# Two helices against a bacterial lipocalin-like domain

The target is a lipocalin-like domain-containing protein from bacteria, and the chain used here may be only one domain of it. Lipocalin-like folds are typically built around a barrel of β-strands.

Target sequence: MKNFKIALIALTLAASSPAFAYDSKSAITGTWRMTSLQVTDARGKQTEIPYSGQVIFSQGGTLSVQAMNPDAAAEPTPYTANGYEAYYGPVEVDETKKTFAITVESSLVRNLIGQRMERKFEVDADQLTITPADPQEGWRVTYERL

The binder is a 66-residue minibinder that meets the target with two helices, called helix 1 and helix 2 below. Every structure and every verdict here is computed; no laboratory affinity measurement backs any of them.

Starting binder sequence: MSNEEAEEAFKEFLEKLYEKMLEALKKAGASEEAEDEFDRKWLIARMYLVLYFKKFLKKIEEEAEQ

A model of the two together, with the target as the first chain:
């Protein structure tokens, strides 16, 4: 019987929770249009890919993601099918650590459903930058506020 | 060992695997262009491996909570 593990999960969510859980005033809240995707490979070579996309951090505590690689011959990735990325789910934002985590509820790539994906972010006025928690994934995305 | 520690240990192994694969390609006479292609494909392959390993760790954790 492992009921205390459920309590540990709830305790983790309670850390700093009132200020972040449903804070519609967070700087990350809003609609953001992608302006760049930069990818750095294992030996530090950088490529900019002209992805288009939009993300929405809703006041209701969800994140919606859409992105498209315009290259019809692009290799699939764990996040894309036919060059397209689409998913949404509840999101937790940590303003102190400048991280967020989405639990994927719905996704074009079905293998992502149920995954908890953590990202780093920086908001500077009307610019948002998102990077992976694992820097060896190599991607860095910038957005402008709509 | 926590899932976070297991994940980090796996990522450390992947870094060593990358180095050994690149070394083997160089010994096989890979051109600079072939090594560059390997680096790009490694980025994607690593993402898949980490994703699958994390899913397996999550499955094990969920089974322990039943």
């Amino acid at each position: 019987m492992k009921n205390f593990k459920i309590a540990l999960i709830a305790l983790t969510l309670a850390a700093s929770s009132p200020a972040f859980a449903y804070d519609s005033k967070s700087a990350i809240t809003g609609t953001w249009r992608m302006t760049s995707l930069q990818v750095t490979d294992a030996r530090g070579k950088q490529t900019e890919i002209p992805y288009s996309g939009q993300v929405i951090f809703s006041q209701g505590g969800t994140l919606s993601v859409q992105a498209m690689n315009p290259d019809a011959a692009a290799e699939p990735t764990p996040y894309t099918a036919n060059g397209y990325e689409a998913y949404y789910g509840p999101v937790e934002v940590d303003e102190t650590k400048k991280t967020f985590a989405i639990t994927v509820e719905s996704s074009l790539v079905r293998n992502l459903i149920g995954q908890r994906m953590e990202r780093k972010f920086e908001v500077d006025a009307d610019q948002l930058t998102i990077t992976p928690a694992d820097p060896q994934e190599g991607w860095r995305v910038t957005y402008e506020r709509l | 060992m926590s899932n976070e520690e297991a994940e980090e240990a796996f990522k450390e192994f992947l870094e060593k695997l990358y180095e050994k694969m690149l070394e083997a390609l160089k010994k096989a006479g890979a051109s600079e262009e072939a090594e560059d292609e390997f680096d790009r494909k490694w980025l994607i392959a690593r993402m898949y491996l980490v994703l699958y390993f994390k899913k397996f760790l999550k499955k094990i954790e969920e089974e322990a909570e039943q």

The site is a mixed surface. Target residues D41, A42 and R43 lie along one edge, E75 to Y79 form a loop, N111 to Q115 sit at the far end, and D134 to E137 make a polar patch. The starting binder answers with acids near R43, K41 near E75, R46 and K11 near D134, and Y48 and M47 over the loop.

## The D41 to R43 edge

What happens if a greasy residue beside an acid becomes a lysine? L43, on helix 2, packs against the target's D41, and the first variant carries L43K. It scores below the parent sequence, so L43 stays. The new lysine side chain hydrogen-bonds to the backbone of T40 and packs on E137, so contacts are not what is missing. Perhaps this position rewards a nonpolar side chain more than a charged one.

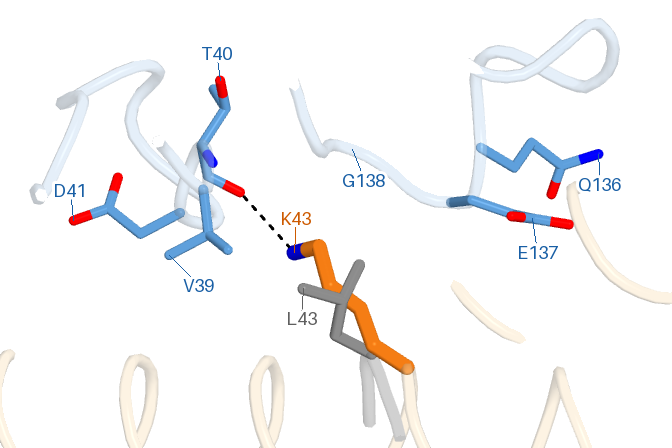
L43K on the binder, old side chain gray and new one orange, near target residues T40, D41 and E137 in blue. Dashes in these pictures mark polar contacts in a single prediction; the text follows the consensus of the predictions, so the two can differ.

Can aromatic rings do more than leucines at two separate places? L22 on helix 1 only grazes the target's R43, while L51 on helix 2 packs on Q115. The next variant changes both, with L22F and L51F. Predicted binding is improved, and both mutations join the parent sequence. F22 now packs on R43, and F51 reaches P78, N111, L112 and Q115. Larger side chains probably cover more surface, though the pair alone can't say which one matters.

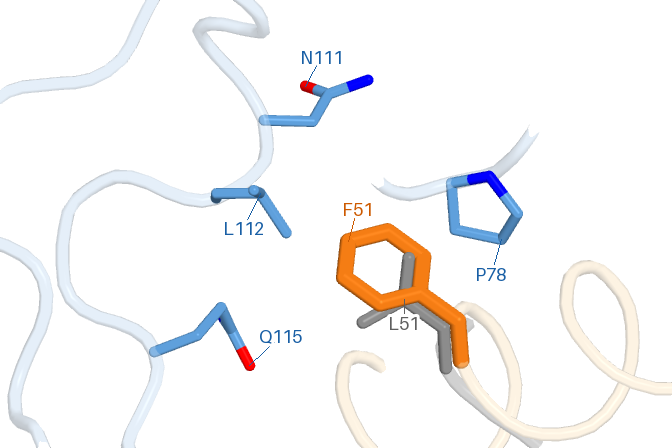
L51F on the binder, with target residues P78, N111, L112 and Q115.

D39 on helix 2 sits between opposites: it forms a salt bridge with the target's R43 but lies close to the like-charged D41. Would an uncharged leucine, D39L, be more comfortable? Computed binding goes down, and D39 is kept. L39 still packs on D41 and R43, but the salt bridge is gone. A bulky greasy side chain may simply suit this charged corner poorly.

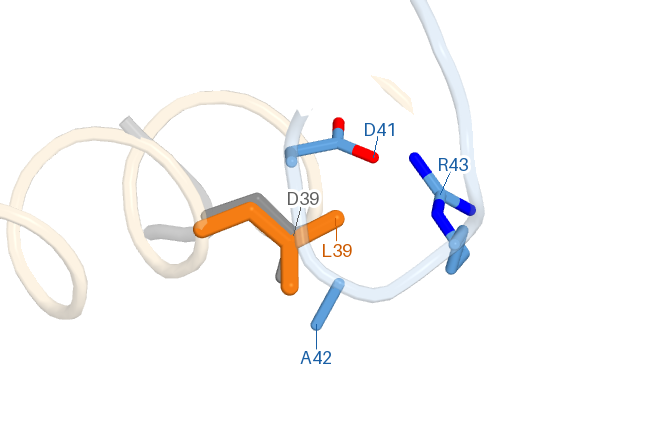
D39L on the binder, with target residues D41, A42 and R43.

## The polar patch and the proline loop

How much of the binder's polar character can be removed at once? This variant combines E15Q, E35A, R46L and K58Q. In the parent sequence, E15 just brushes Q136 and E35 pairs with R43. R46 forms a salt bridge with D134 and also hydrogen-bonds to and packs on Q136, while the K58 side chain hydrogen-bonds to the backbone of G114. The combination is predicted to be very harmful, and none of it is kept. The whole binder shifts on the target, and Q15, A35 and L46 make no steady contact with it. Lost charge pairing is a plausible cause, but four mutations together can't be told apart.

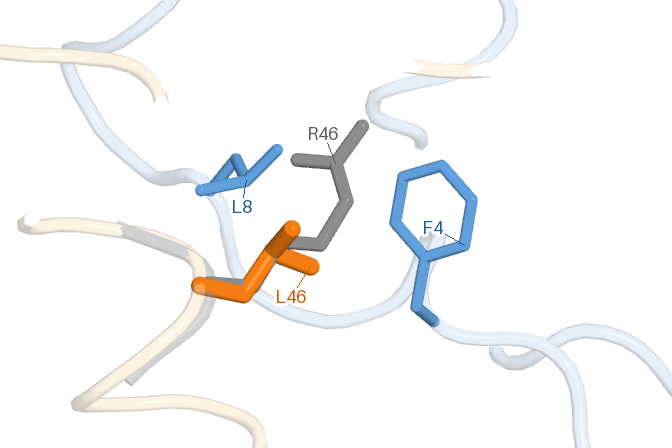
R46L on the binder, with the old binder laid onto the new pose, near target residues F4 and L8.

Does Y48 need its hydroxyl? This helix 2 residue packs on the target's P76, T77 and P78, and its side chain hydrogen-bonds to the backbone of T77. Y48F keeps the ring and drops the hydroxyl. Predicted binding is essentially unchanged, and the parent sequence stands. F48 packs on the same three residues without the hydrogen bond, which suggests that the ring does most of the work.

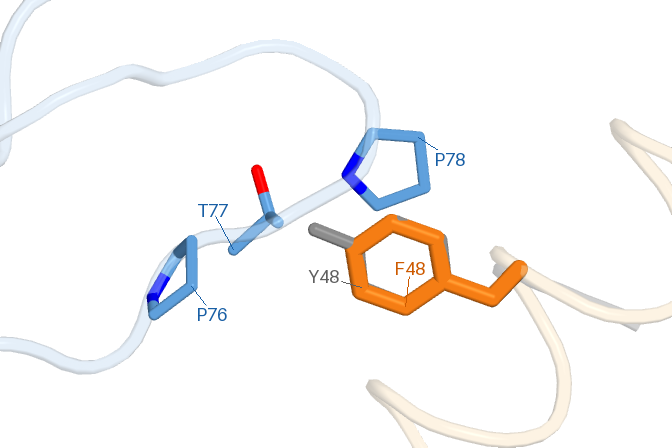
Y48F on the binder, with target residues P76, T77 and P78.

Now take R46 again, with its links to D134 and Q136, together with Y52, whose side chain hydrogen-bonds to N111. Can both be swapped for close relatives, R46Q and Y52F? Predicted affinity decreases sharply, and the parent sequence is retained. The model no longer places this binder with any certainty, so its new contacts can't be read. Glutamine can't replace arginine's positive charge, but the mutation at Y52 clouds the verdict.

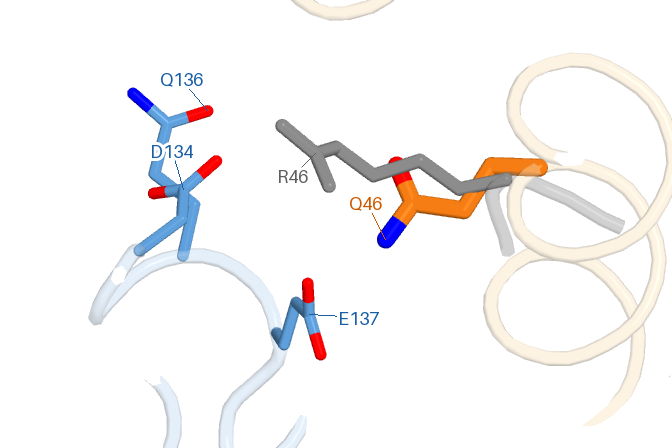
R46Q on the binder, with target residues D134, Q136 and E137.

## From A42 across to the far end

Y18, on helix 1, packs on the small target residue A42. Would a glutamate serve there instead? Y18E scores far below the parent sequence and is dropped. E18 only grazes A42 and Q136. Trading an aromatic ring for a charged side chain probably gives up nonpolar contact and gets no charge partner in return.

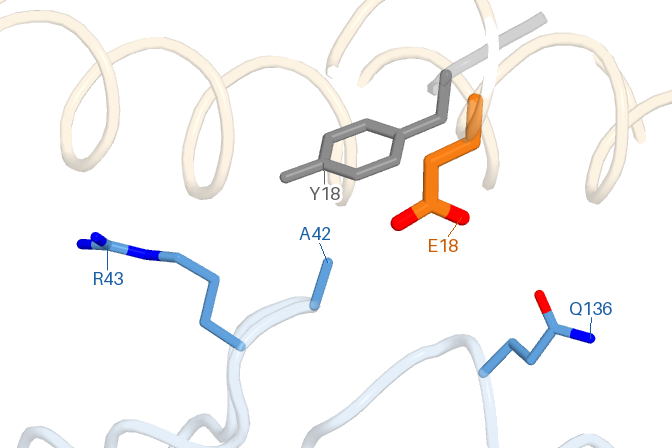
Y18E on the binder, with target residues A42, R43 and Q136.

F51 is now part of the parent sequence, packing on P78, N111, L112 and Q115. Does it have to be aromatic? F51L restores the original leucine while leaving F22 in place. The swap is predicted to be harmless, with no gain that would justify keeping it. L51 packs on P78 and Y79 instead, so either greasy side chain seems to do. It also hints that the earlier gain from the two phenylalanines owed more to F22.

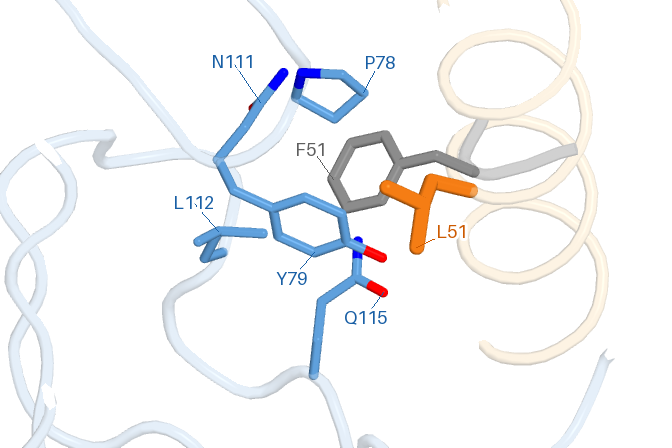
F51L on the binder, with target residues P78, Y79, N111, L112 and Q115.

Is R46 important by itself? R46Q returns here without any companion, removing the residue that pairs with D134 and contacts Q136. Computed binding goes down by a large margin, and R46 remains. Again the model gives no placement firm enough to read contacts from. Since glutamine is polar but uncharged, the positive charge facing D134 is the likeliest thing being missed.

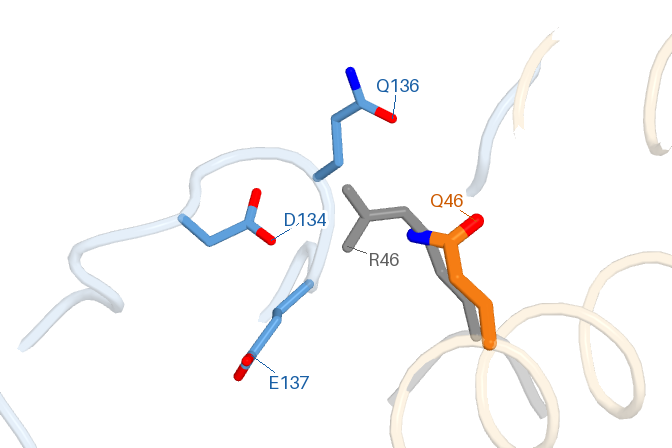
R46Q on the binder, laid onto the earlier design's pose, with target residues D134, Q136 and E137.

## The charged rim at E75 and R43

K41 on helix 2 forms a salt bridge with the target's E75. Does it matter which positive residue does this job? K41R scores about level with the parent sequence, which is left as it is. R41 makes the same salt bridge, so the charge appears to count for more than the shape that carries it.

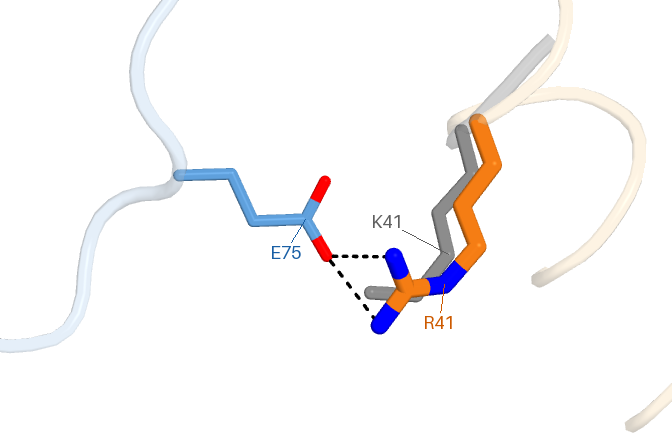
K41R on the binder, with target residue E75.

Can several contacts be reshaped together? This variant holds E15I, F22L, D39H and I44L. E15 barely meets Q136, F22 packs on R43, D39 pairs with R43 beside D41, and I44 packs on T77. Predicted binding is reduced, and all four mutations are left behind. I15 now packs on Q136 and L44 on E75 and T77, but L22 loses steady contact and H39 gives up the salt bridge. Losses around R43 may outweigh the gains, though no single mutation can be blamed.

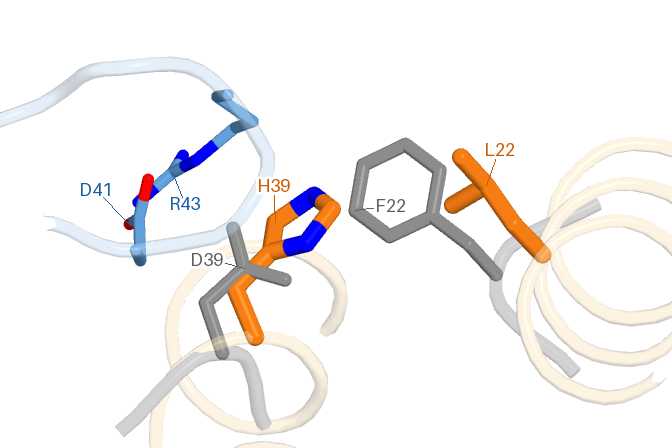
D39H and F22L on the binder, with target residues D41 and R43.

E35 on helix 2 forms a salt bridge with R43. What if the acid stays but its side chain gets shorter, as in E35D? Predicted affinity hardly moves, and E35 is kept. D35 no longer makes steady contact with the target. Other binder acids, D36 and D39, still pair with R43, which may be why the loss goes unnoticed.

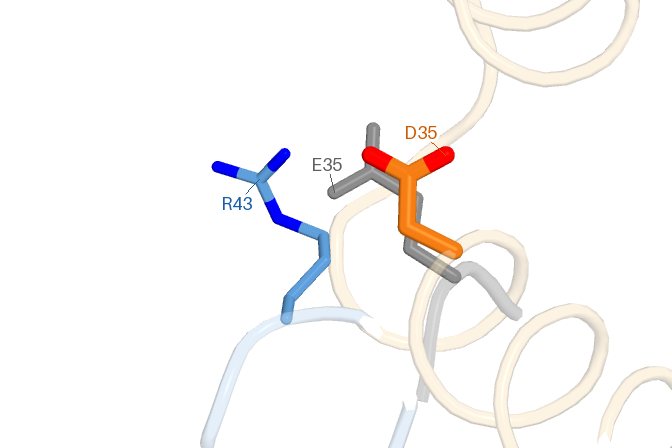
E35D on the binder, with target residue R43.

K11 on helix 1 packs on D134 and forms a salt bridge with it, while F51 covers P78, N111, L112 and Q115. Can they become proline and valine, K11P and F51V? The pair is predicted to be strongly harmful and goes no further. P11 merely grazes D134 and Q136; V51 packs on P78 and L112, and its backbone hydrogen-bonds to Q115. Proline tends to disrupt helices and carries no positive charge, so it is a natural suspect, but the two changes were not separated.

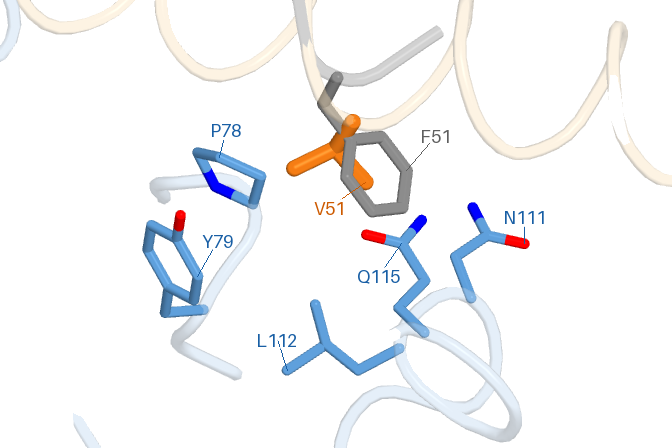
F51V on the binder, with target residues P78, Y79, N111, L112 and Q115.

If a shorter acid is possible at position 35, what about no acid at all? E35L removes the charge that pairs with R43. The variant comes out roughly even with the parent sequence, which is retained. L35 barely reaches R43, but E32 now forms a salt bridge with it. A neighboring acid seems able to take over.

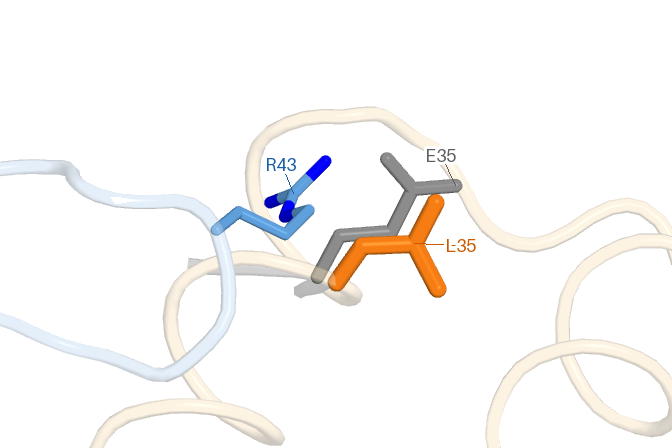
E35L on the binder, with target residue R43.

## The P78 loop and E137

M47 on helix 2 packs on the target's P78 and E137. Would a phenylalanine fill the space better? M47F is predicted to be harmful, so methionine stays. F47 adds Y79 to its contacts, yet I44 stops packing on T77. A stiffer, bulkier ring may fit less easily here than flexible methionine.

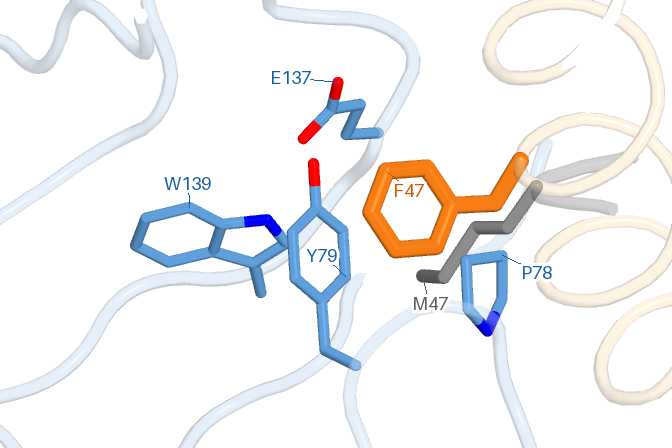
M47F on the binder, with target residues P78, Y79, E137 and W139.

Next come F22A and I44K together. F22 packs on R43 and I44 on T77; can one shrink while the other gains a charge? The variant scores below the parent sequence, and neither mutation is carried forward. A22 loses steady contact, while K44 forms a salt bridge with E75. That new bridge evidently doesn't make up for the lost nonpolar contact, though the shares are unknown.

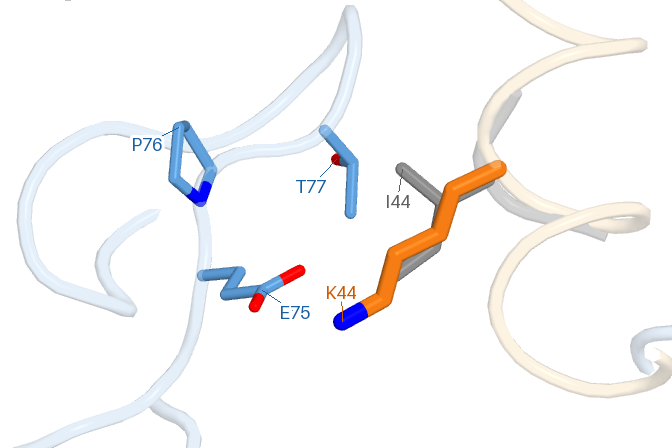
I44K on the binder, with target residues E75, P76 and T77.

## The small contacts at D41 and A42

L43 packs on D41. What does a smaller greasy side chain do there? L43V answers with an improvement in predicted binding, and V43 enters the parent sequence. V43 packs on D41, A42 and E137, and nearby D39 gains a backbone-to-backbone hydrogen bond with A42. The smaller side chain may allow a closer fit.

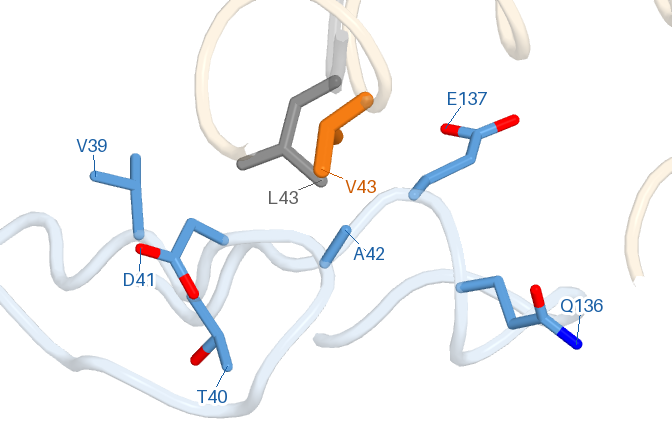
L43V on the binder, with target residues T40, D41, A42 and E137.

Can the binder shed charge near R43 now? This variant combines E15Q, E35L, D39A and Y52W. E15 and Y52 barely touch Q136 and N111, E35 pairs with R43, and D39 pairs with R43, sits near D41 and holds its backbone bond to A42. Predicted affinity increases, and all four mutations are adopted. A39 keeps the backbone bond and still packs on D41, A42 and R43, while E32 forms a salt bridge with R43. Relief from the D39 and D41 repulsion may help, but the gain belongs to the group.

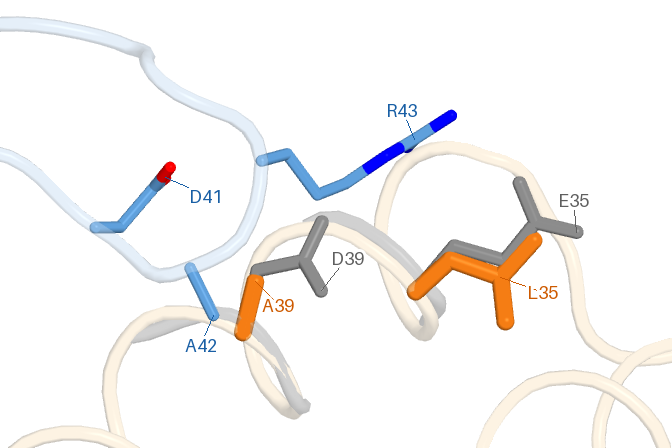
D39A and E35L on the binder, with target residues D41, A42 and R43.

How much greasy and aromatic surface can be trimmed? The variant carries Q15N, Y18I, M47N and Y48V. Q15 grazes Q136, Y18 packs on A42, M47 covers P78, Y79 and E137, and Y48 packs on T77 and P78 with a hydrogen bond to the T77 backbone. It scores below the parent sequence, and no mutation is kept. N15 hydrogen-bonds to Q136 and N47 to the backbone of E137, but N47 leaves P78 and Y79, and V48 leaves T77. Smaller or more polar side chains probably cover the loop less well, with the blame shared.

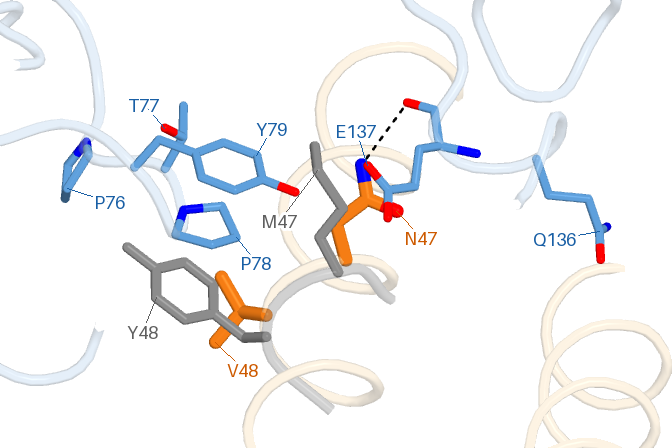
M47N and Y48V on the binder, with target residues P76, T77, P78, Y79 and E137.

The best design is therefore the parent sequence that entered this last comparison. It carries E15Q, L22F, E35L, D39A, L43V, L51F and Y52W, and its predicted binding is far better than the starting binder's.

Final binder sequence: MSNEEAEEAFKEFLQKLYEKMFEALKKAGASEEALDEFARKWVIARMYLVFWFKKFLKKIEEEAEQ

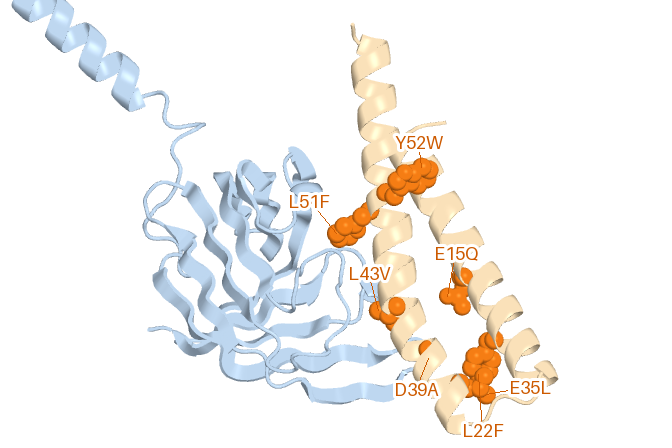
The whole final complex, target pale blue and binder pale orange, with side chains that differ from the start as orange spheres.

## What this target wants from a binder

The predictions favor a positive charge facing D134 above all. R46 is the clearest case, since glutamine there is badly harmful even alone; K11 probably helps, though it was only tested alongside another change. Near E75, lysine or arginine at position 41 serves equally well.

R43 favors acids nearby, but not one particular acid: position 35 can lose its charge while E32 and D36 remain to pair. F22 seems a useful partner for R43 too, though its evidence comes from combined changes.

Along D41 and A42, the predictions favor an aromatic at 18 and a modest nonpolar residue, valine, at 43. Lysine at 43, glutamate at 18 and leucine at 39 are best avoided. Alanine at 39 appears in the best design, but its own share is unproven.

Over the loop from T77 to Y79, they favor a ring at 48, with or without its hydroxyl, and methionine rather than phenylalanine at 47. Position 51 accepts phenylalanine or leucine. More contacts don't guarantee a better prediction here: size and charge have to suit the neighbors.